Designing a minibinder against 5-formyltetrahydrofolate cyclo-ligase

A surface that mixes charged, polar and nonpolar groups poses a chemical problem: a binder has to cover the oily patches while compensating the polar groups it takes out of water. The site considered here, on 5-formyltetrahydrofolate cyclo-ligase from Shouchella, combined lysines and arginines with hydrophobic side chains and a glycine-rich loop.

Target sequence: MRSKQNIRNDVSKQLNMLPAHVYKQRSTRLADLLMQQDVWNQATTIALTVSRFPEVETAPLIAGALAENKKVVLPRINMKERTMAFFYITSTEELVENKYGLFEPKQEEACLVRPDELELIVVPGVAFTKAGKRLGLGGGFYDRFLPSCSGLTVALCFREQLFSDLPTEPHDVLIDKVISDDRVDAS

Starting minibinder, 92 residues: SMTEEELSKEIKEIAEDTKENSTDPEYVKLAELAYKQAKAGVEGNRKEAEEYLEKVFELFYFNEKFIEKIREAFEKGEYNKVFYDFAYEFAH

Predicted structure:
């Protein structure tokens, strides 16, 4: 089994070679594939992320969810406590830049959404298997958060991020559905 | 906004918690190297800080835009910010 960091480095190298417009087009196609799913159409409260390389870009999903009047919920990360919490937004203009240069929702108790209220959770990652194994960037925030959730988990995955197996921890939650663009490139 | 002394205290706590509680040995190694970079730099040992920074770049792949961000912060002497940038890059 390859090491976690060897896999992360290899995936990042491959994705970094893509022209920026190809990366965006493939991200948009993956977002469209998810938005066509019954799990998307039936969900009212959707947990998304503000994506970072080498993740599939989520800007199209955030825009689509807001346009469809979904309840869009985005995370704040507490680095010291190694926790995350999710907050409702009505517009991306509500996001504030934190001291790390990342955009997060404001920490307002009225906007806090509990883990058991999330109906669909789009989970970021570096690598996935079709069976739902996930390799993240190493901080473990989703691995600690997901056991508290009762909603359906979904991942968007470039074909370069899809593996037959991955070195994951015994207690890591499997992602319920992995959507990849391997069929897009095959057609 | 936090003072440099407050930032140094916070990054030490994050690095110690990561070493004790993370199940990802590469993330532990990243956090340890980034912390050693920051500690050395804040203590005035810029050459030592740079050596730790280069070890991170040898072991971990980053895109050019992120590398530029890190090198700019390091050149400005913002050694604790370099730690945060690495740690947060891997928080997902």
């Amino acid at each position: 089994m390859r090491s976690k960091q060897n896999i992360r480095n290899d995936v990042s190298k491959q994705l970094n070679m893509l022209p920026a417009h190809v990366y965006k087009q493939r991200s948009t196609r993956l977002a469209d594939l998810l938005m066509q799913q019954d799990v998307w159409n039936q969900a009212t409260t959707i947990a998304l992320t503000v994506s970072r390389f080498p993740e599939v870009e989520t800007a199209p999903l955030i825009a689509g969810a807001l346009a469809e009047n979904k309840k869009v919920v985005l995370p704040r990360i507490n680095m010291k406590e190694r926790t995350m919490a999710f907050f409702y937004i009505t517009s991306t203009e509500e996001l504030v830049e934190n001291k790390y240069g990342l955009f997060e929702p404001k920490q307002e108790e009225a906007c806090l959404v509990r883990p058991d209220e999330l109906e669909l959770i789009v989970v970021p990652g570096v690598a996935f298997t079709k069976a739902g194994k996930r390799l993240g960037l190493g901080g473990g925030f989703y691995d600690r958060f997901l056991p508290s959730c009762s909603g359906l988990t979904v991942a968007l995955c470039f074909r370069e991020q899809l593996f037959s197996d991955l070195p994951t921890e015994p207690h890591d939650v499997l992602i319920d559905k992995v959507i990849s663009d391997d069929r897009v490139d095959a057609s | 906004s936090m003072t440099e002394e407050e930032l140094s205290k916070e990054i030490k706590e994050i690095a110690e918690d990561t070493k004790e509680n993370s199940t990802d040995p590469e993330y532990v190694k990243l956090a340890e190297l980034a912390y050693k970079q920051a500690k050395a730099g804040v203590e005035g040992n810029r050459k030592e800080a740079e050596e730790y920074l280069e070890k991170v770049f040898e072991l971990f792949y980053f895109n050019e835009k992120f590398i530029e961000k890190i090198r700019e912060a390091f050149e400005k002497g913002e050694y604790n910010k370099v730690f945060y940038d690495f740690a947060y890059e891997f928080a997902h």

Each design was made from the best one so far, called the template, and compared with it. All structures and outcomes were computed, and none was checked by experiment.

1. Y27E with N63S ranked worse than the starting template. Binder Tyr27 had rested against target Gly138 and Gly139, and binder Asn63 against target Phe53. The variant could not be placed reliably on the target, so neither edit's structural effect could be seen.

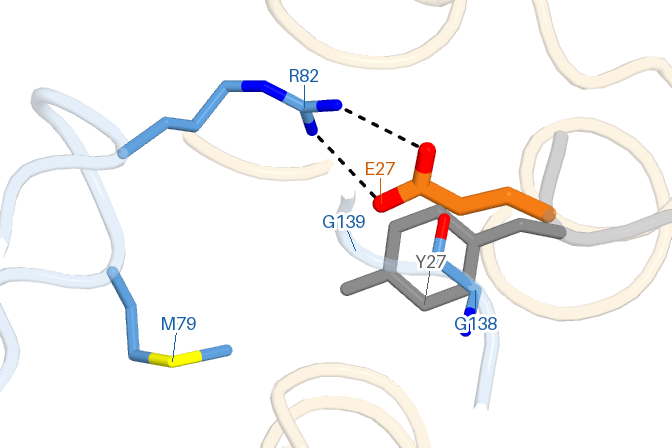
Y27E near target Met79, Arg82, Gly138 and Gly139, with the old side chain gray, the new one orange and target residues blue. The close-ups each come from a single predicted structure, whose polar contacts are dashed; the text counts only contacts that most of the models share.

2. E26F was predicted to be harmful. Glu26, in the binder's second helix, had lain against target Gln5. No dependable model of the new complex emerged, but a bulky ring plausibly suited this polar surface poorly.

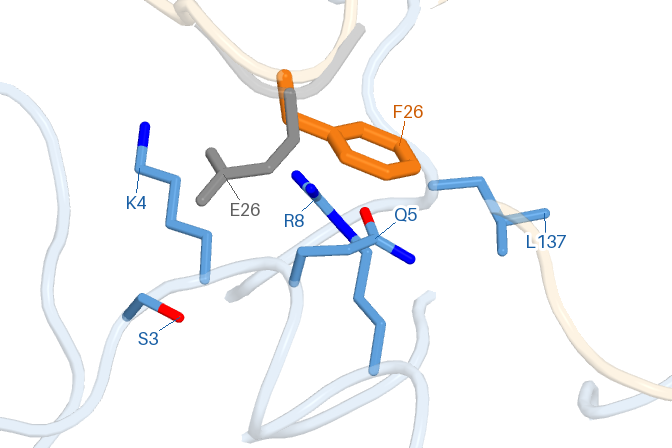
E26F, overlaid on the template's pose, near target Lys4, Gln5 and Arg8.

3. E89Q made predicted binding far stronger, and this design became the template. In the binder's fifth helix, a salt bridge to target Arg52 gave way to hydrogen bonds with that arginine and the backbone of target Phe53. Binder His92 also gained packing against target Glu55 and Pro124. An amide both donates and accepts hydrogen bonds, which may have helped seat this end of the binder.

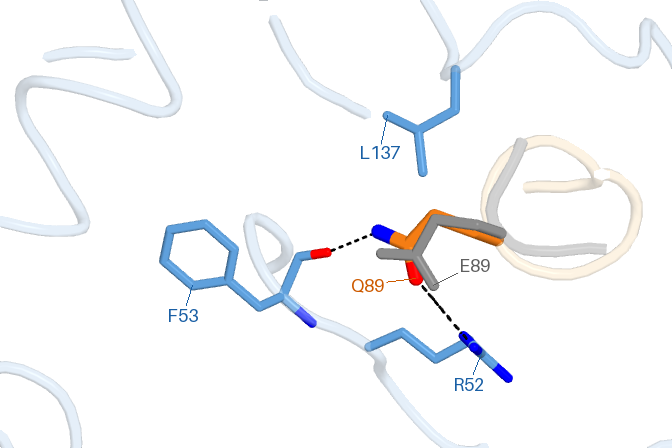
E89Q beside target Arg52, Phe53 and Leu137.

4. The combination of E10A, D24E, Y88I and F90Q ranked far worse. Binder Glu10 and Asp24 had formed salt bridges with target Lys99 and Arg8, respectively. Binder Tyr88 had covered target Ile77, Met79, Tyr100 and Leu102, while binder Phe90 met target Leu137. With four edits and no reliable placement, the loss could not be apportioned.

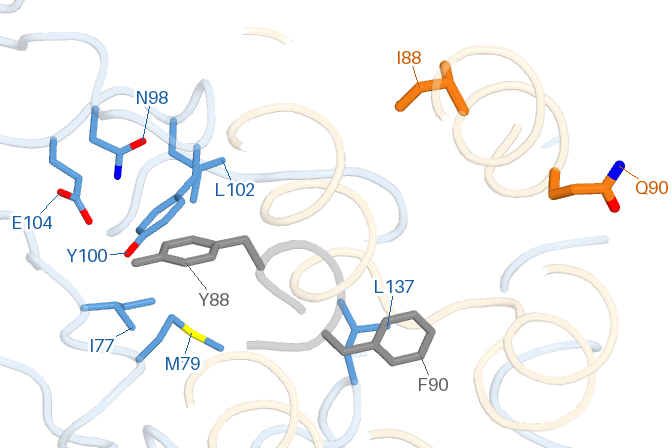
Y88I and F90Q, overlaid on the template's pose, near target Ile77, Met79, Tyr100 and Leu137.

5. E26D with H92F was superior by the score, and both edits were carried forward. Binder Asp26 preserved the contacts with target Gln5 and Arg8. At the binder's terminus, histidine had touched target Arg52, Glu55 and Pro124, whereas phenylalanine settled against target Ile77, Met84 and Tyr142. Filling this hydrophobic pocket was the likelier explanation, although neither edit was tested alone.

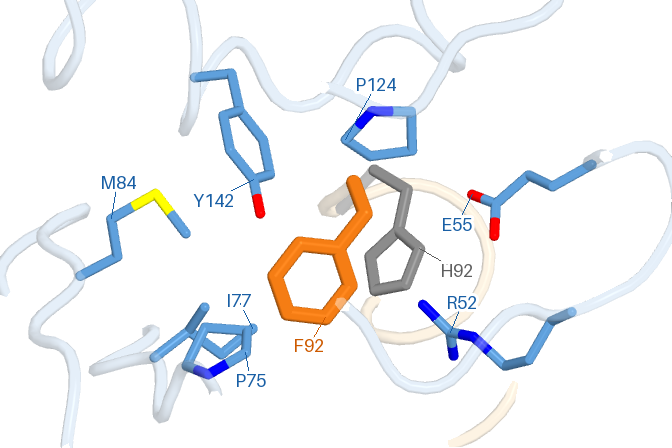
H92F among target Glu55, Ile77, Met84 and Tyr142.

6. Predicted binding was weaker with N63E and F90I. Binder Glu63 still touched target Phe53, and binder Ile90 retained the packing against target Leu137 and the backbone hydrogen bond to target Gly139. These preserved contacts did not explain the decline.

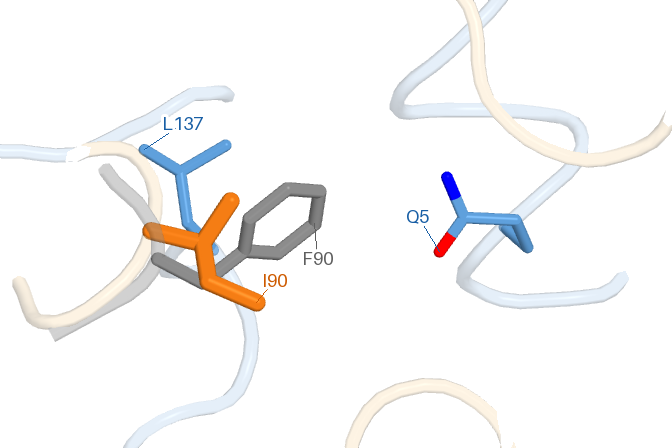
F90I near target Gln5 and Leu137.

7. F60H with Q89E ranked better and supplied the next template. Binder loop residue His60 hydrogen-bonded to target Gln5, which phenylalanine had only leaned against, and binder Glu89 regained its salt bridge to target Arg52. Since glutamine had earlier outranked glutamate, the gain may have come from F60H or from the changed surroundings.

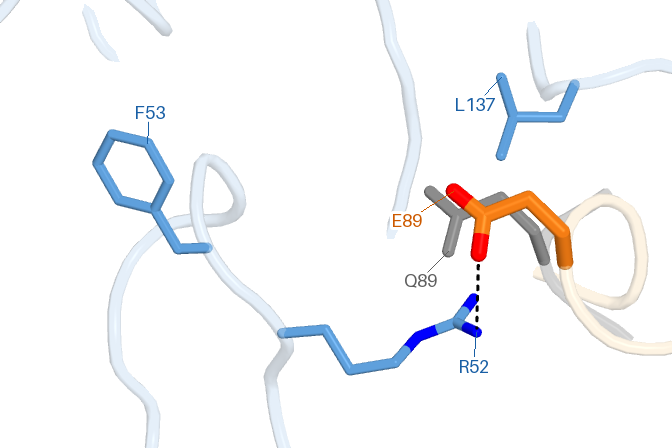
Q89E beside target Arg52, Phe53 and Leu137.

8. Y27H with F92E was inferior to the template. Binder His27 hydrogen-bonded to the backbone of target Gly138 but no longer covered the neighbouring Gly139. Binder Glu92 exchanged packing against target Ile77, Pro124 and Tyr142 for a salt bridge to target Arg52, and lay close to the like charge of target Glu55. Lost nonpolar contact and repulsion may have outweighed the new bonds.

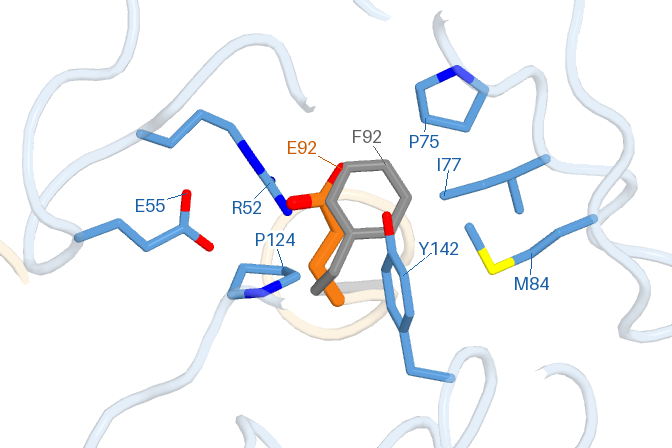
F92E among target Arg52, Glu55, Ile77 and Tyr142.

9. Y61G and N63S together made predicted binding far weaker. Binder Tyr61 had stretched from its loop across Asn9, Ser12, Lys13 and Asn16 of a target helix, whereas glycine offered only backbone hydrogen bonds. Binder Ser63 still reached target Phe53, so the missing ring and a more flexible loop were the likelier causes.

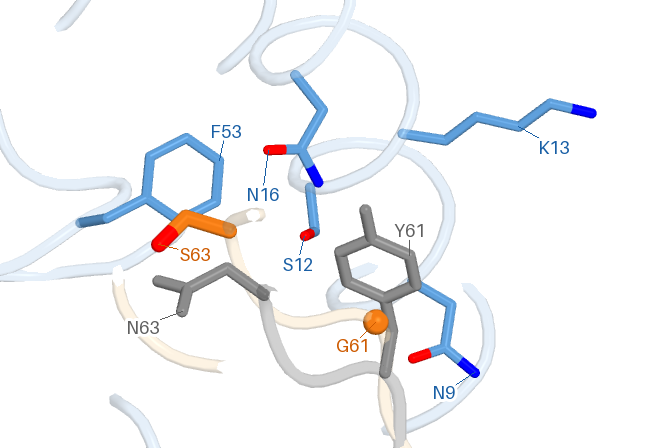
Y61G and N63S near target Asn9, Ser12, Lys13, Asn16 and Phe53.

10. D85P was predicted to be very harmful. Binder Asp85 had only grazed target Lys99 and Tyr100, and proline made no lasting contact. Lacking a backbone amide hydrogen, proline probably disturbed the fifth helix. Consistent with this, the adjacent binder Tyr84 lost contact with target Met79.

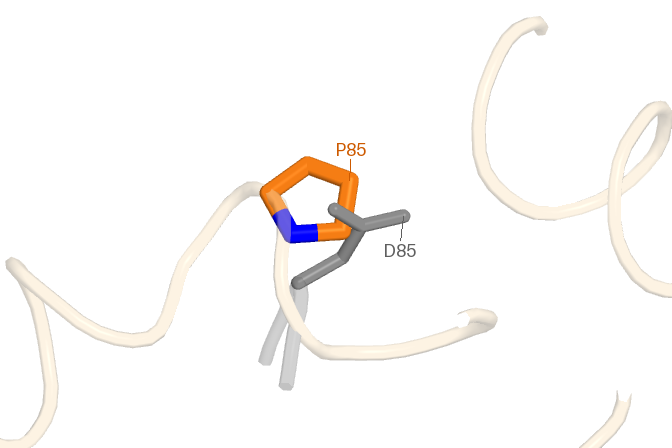
D85P, with the old binder overlaid on the new pose and no target residue near enough to draw.

11. The design carrying E89L and F90Y ranked far worse. Binder Leu89 touched target Leu137 but gave up the salt bridge and backbone hydrogen bond to target Arg52. Binder Tyr90 kept the earlier contacts and added a hydrogen bond to target Gln5. Depriving the arginine of a polar partner may have been costly, though the tyrosine could also have contributed.

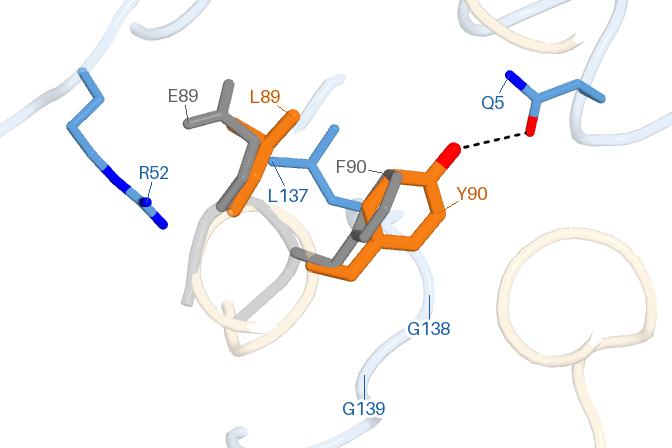
E89L and F90Y near target Gln5, Arg52 and Leu137.

12. F90Y with F92L was far inferior by the score. Binder Tyr90 maintained the contacts with target Leu137 and Gly139. Binder Phe92 had reached target Ile77, Pro124 and Tyr142, but leucine reached only the last, suggesting an underfilled pocket. Because F90Y also appeared in the previous design, it remained suspect too.

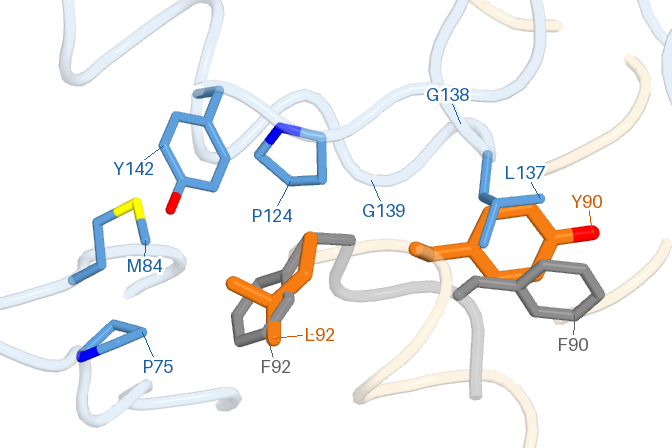
F90Y and F92L near target Pro124, Leu137, Gly139 and Tyr142.

13. H60Y with Y88T weakened predicted binding. Binder Tyr60 touched target Gln5 without histidine's hydrogen bond. Binder Thr88 still met target Met79, Tyr100 and Leu102 but fell short of target Ile77. A small, branched side chain probably covered this patch less well than a ring.

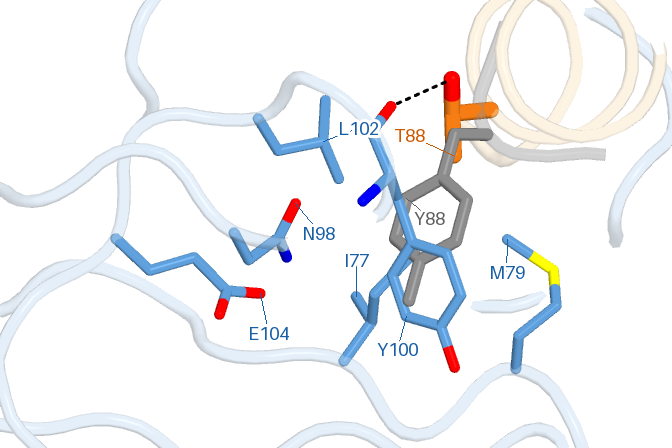
Y88T against target Ile77, Met79, Tyr100 and Leu102.

14. Together, S22Y, D26S, F90W and F92L ranked far worse. Binder Tyr22 gained contact with target Arg144, but binder Ser26 lost the hydrogen bond to the backbone of target Gln5. Binder Trp90 no longer rested on target Leu137, and binder Leu92 missed target Pro124. Any of these losses could have mattered.

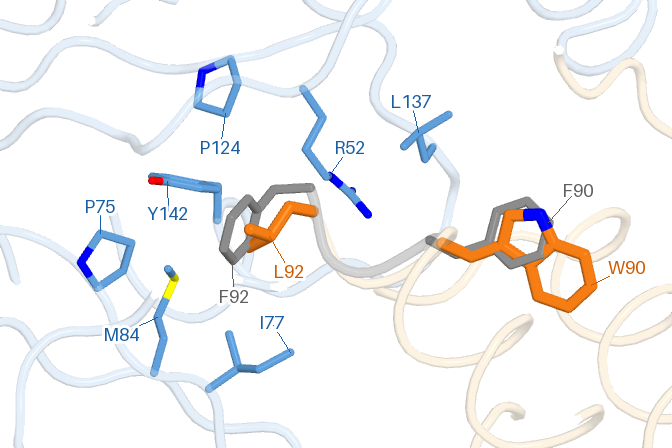
F90W and F92L near target Ile77, Pro124, Leu137 and Tyr142.

15. The set N21Q, H60Y, D85L and F90A was predicted to be helpful, and all four edits entered the template. Binder Gln21 and Leu85 made fuller contact with target Arg82 and Tyr100, respectively. Binder Ala90 kept the backbone bond to target Gly139 but left target Leu137, which binder Tyr60 now covered and engaged through a hydrogen bond to its backbone. The tyrosine may have used room vacated by the phenylalanine, which would help explain why H60Y fared differently in design 13.

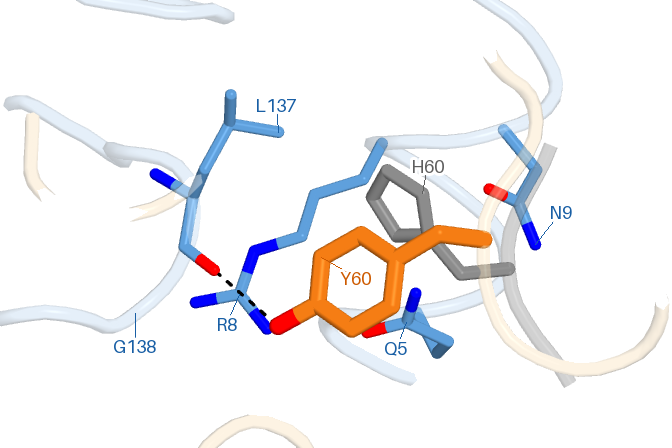
H60Y near target Gln5, Arg8 and Leu137.

16. M2E with Y61D ranked worse. Binder Glu2 formed a salt bridge to target Lys99, while binder Asp61 stayed against target Asn9 but lost the packing along target Ser12, Lys13 and Asn16. The added charge pair apparently did not make up for the missing ring.

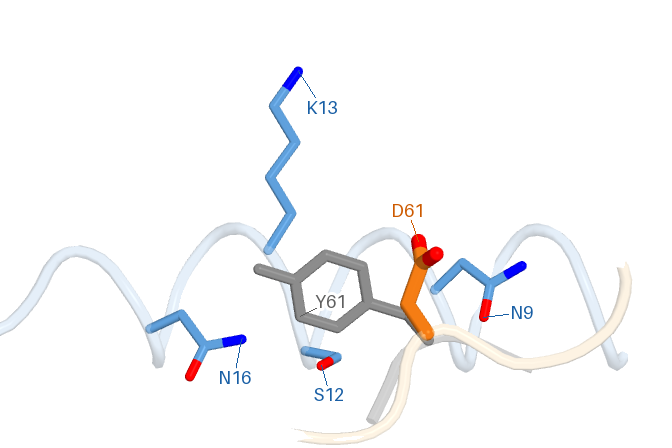
Y61D beside target Asn9, Ser12, Lys13 and Asn16.

Design 15 was the best overall, ranking far better than the start, with a confidently predicted interface. Its net edits were N21Q, E26D, F60Y, D85L, F90A and H92F.

Final sequence: SMTEEELSKEIKEIAEDTKEQSTDPDYVKLAELAYKQAKAGVEGNRKEAEEYLEKVFELYYFNEKFIEKIREAFEKGEYNKVFYLFAYEAAF

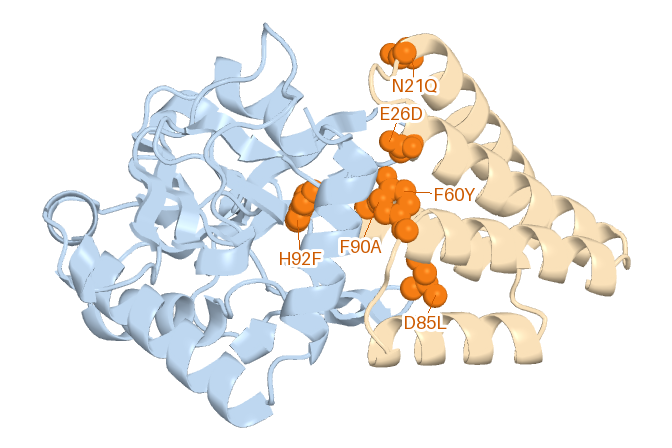
The final complex, with the target pale blue, the binder pale orange and side chains that differ from the start as orange spheres.

The predictions favored aromatic side chains at the binder's main contacts: Phe92 in the pocket lined by target Ile77, Pro124 and Tyr142, Tyr61 along the target helix bearing Asn9, Tyr88 over target Met79 and its neighbours, and Tyr27 on the target's glycine-rich loop. Every design that replaced one of these ranked lower, though always with other edits present. They also favored an acidic binder residue 26 near target Arg8, and glutamate or glutamine at binder position 89 to partner target Arg52.

Binder position 90 supplied a backbone hydrogen bond and could be as small as alanine, at least when binder Tyr60 covered target Leu137. The changes to avoid, by these predictions, were proline within the binder's fifth helix, phenylalanine at its position 26, smaller or charged replacements for its main aromatic contacts and, less certainly, larger rings at its position 90.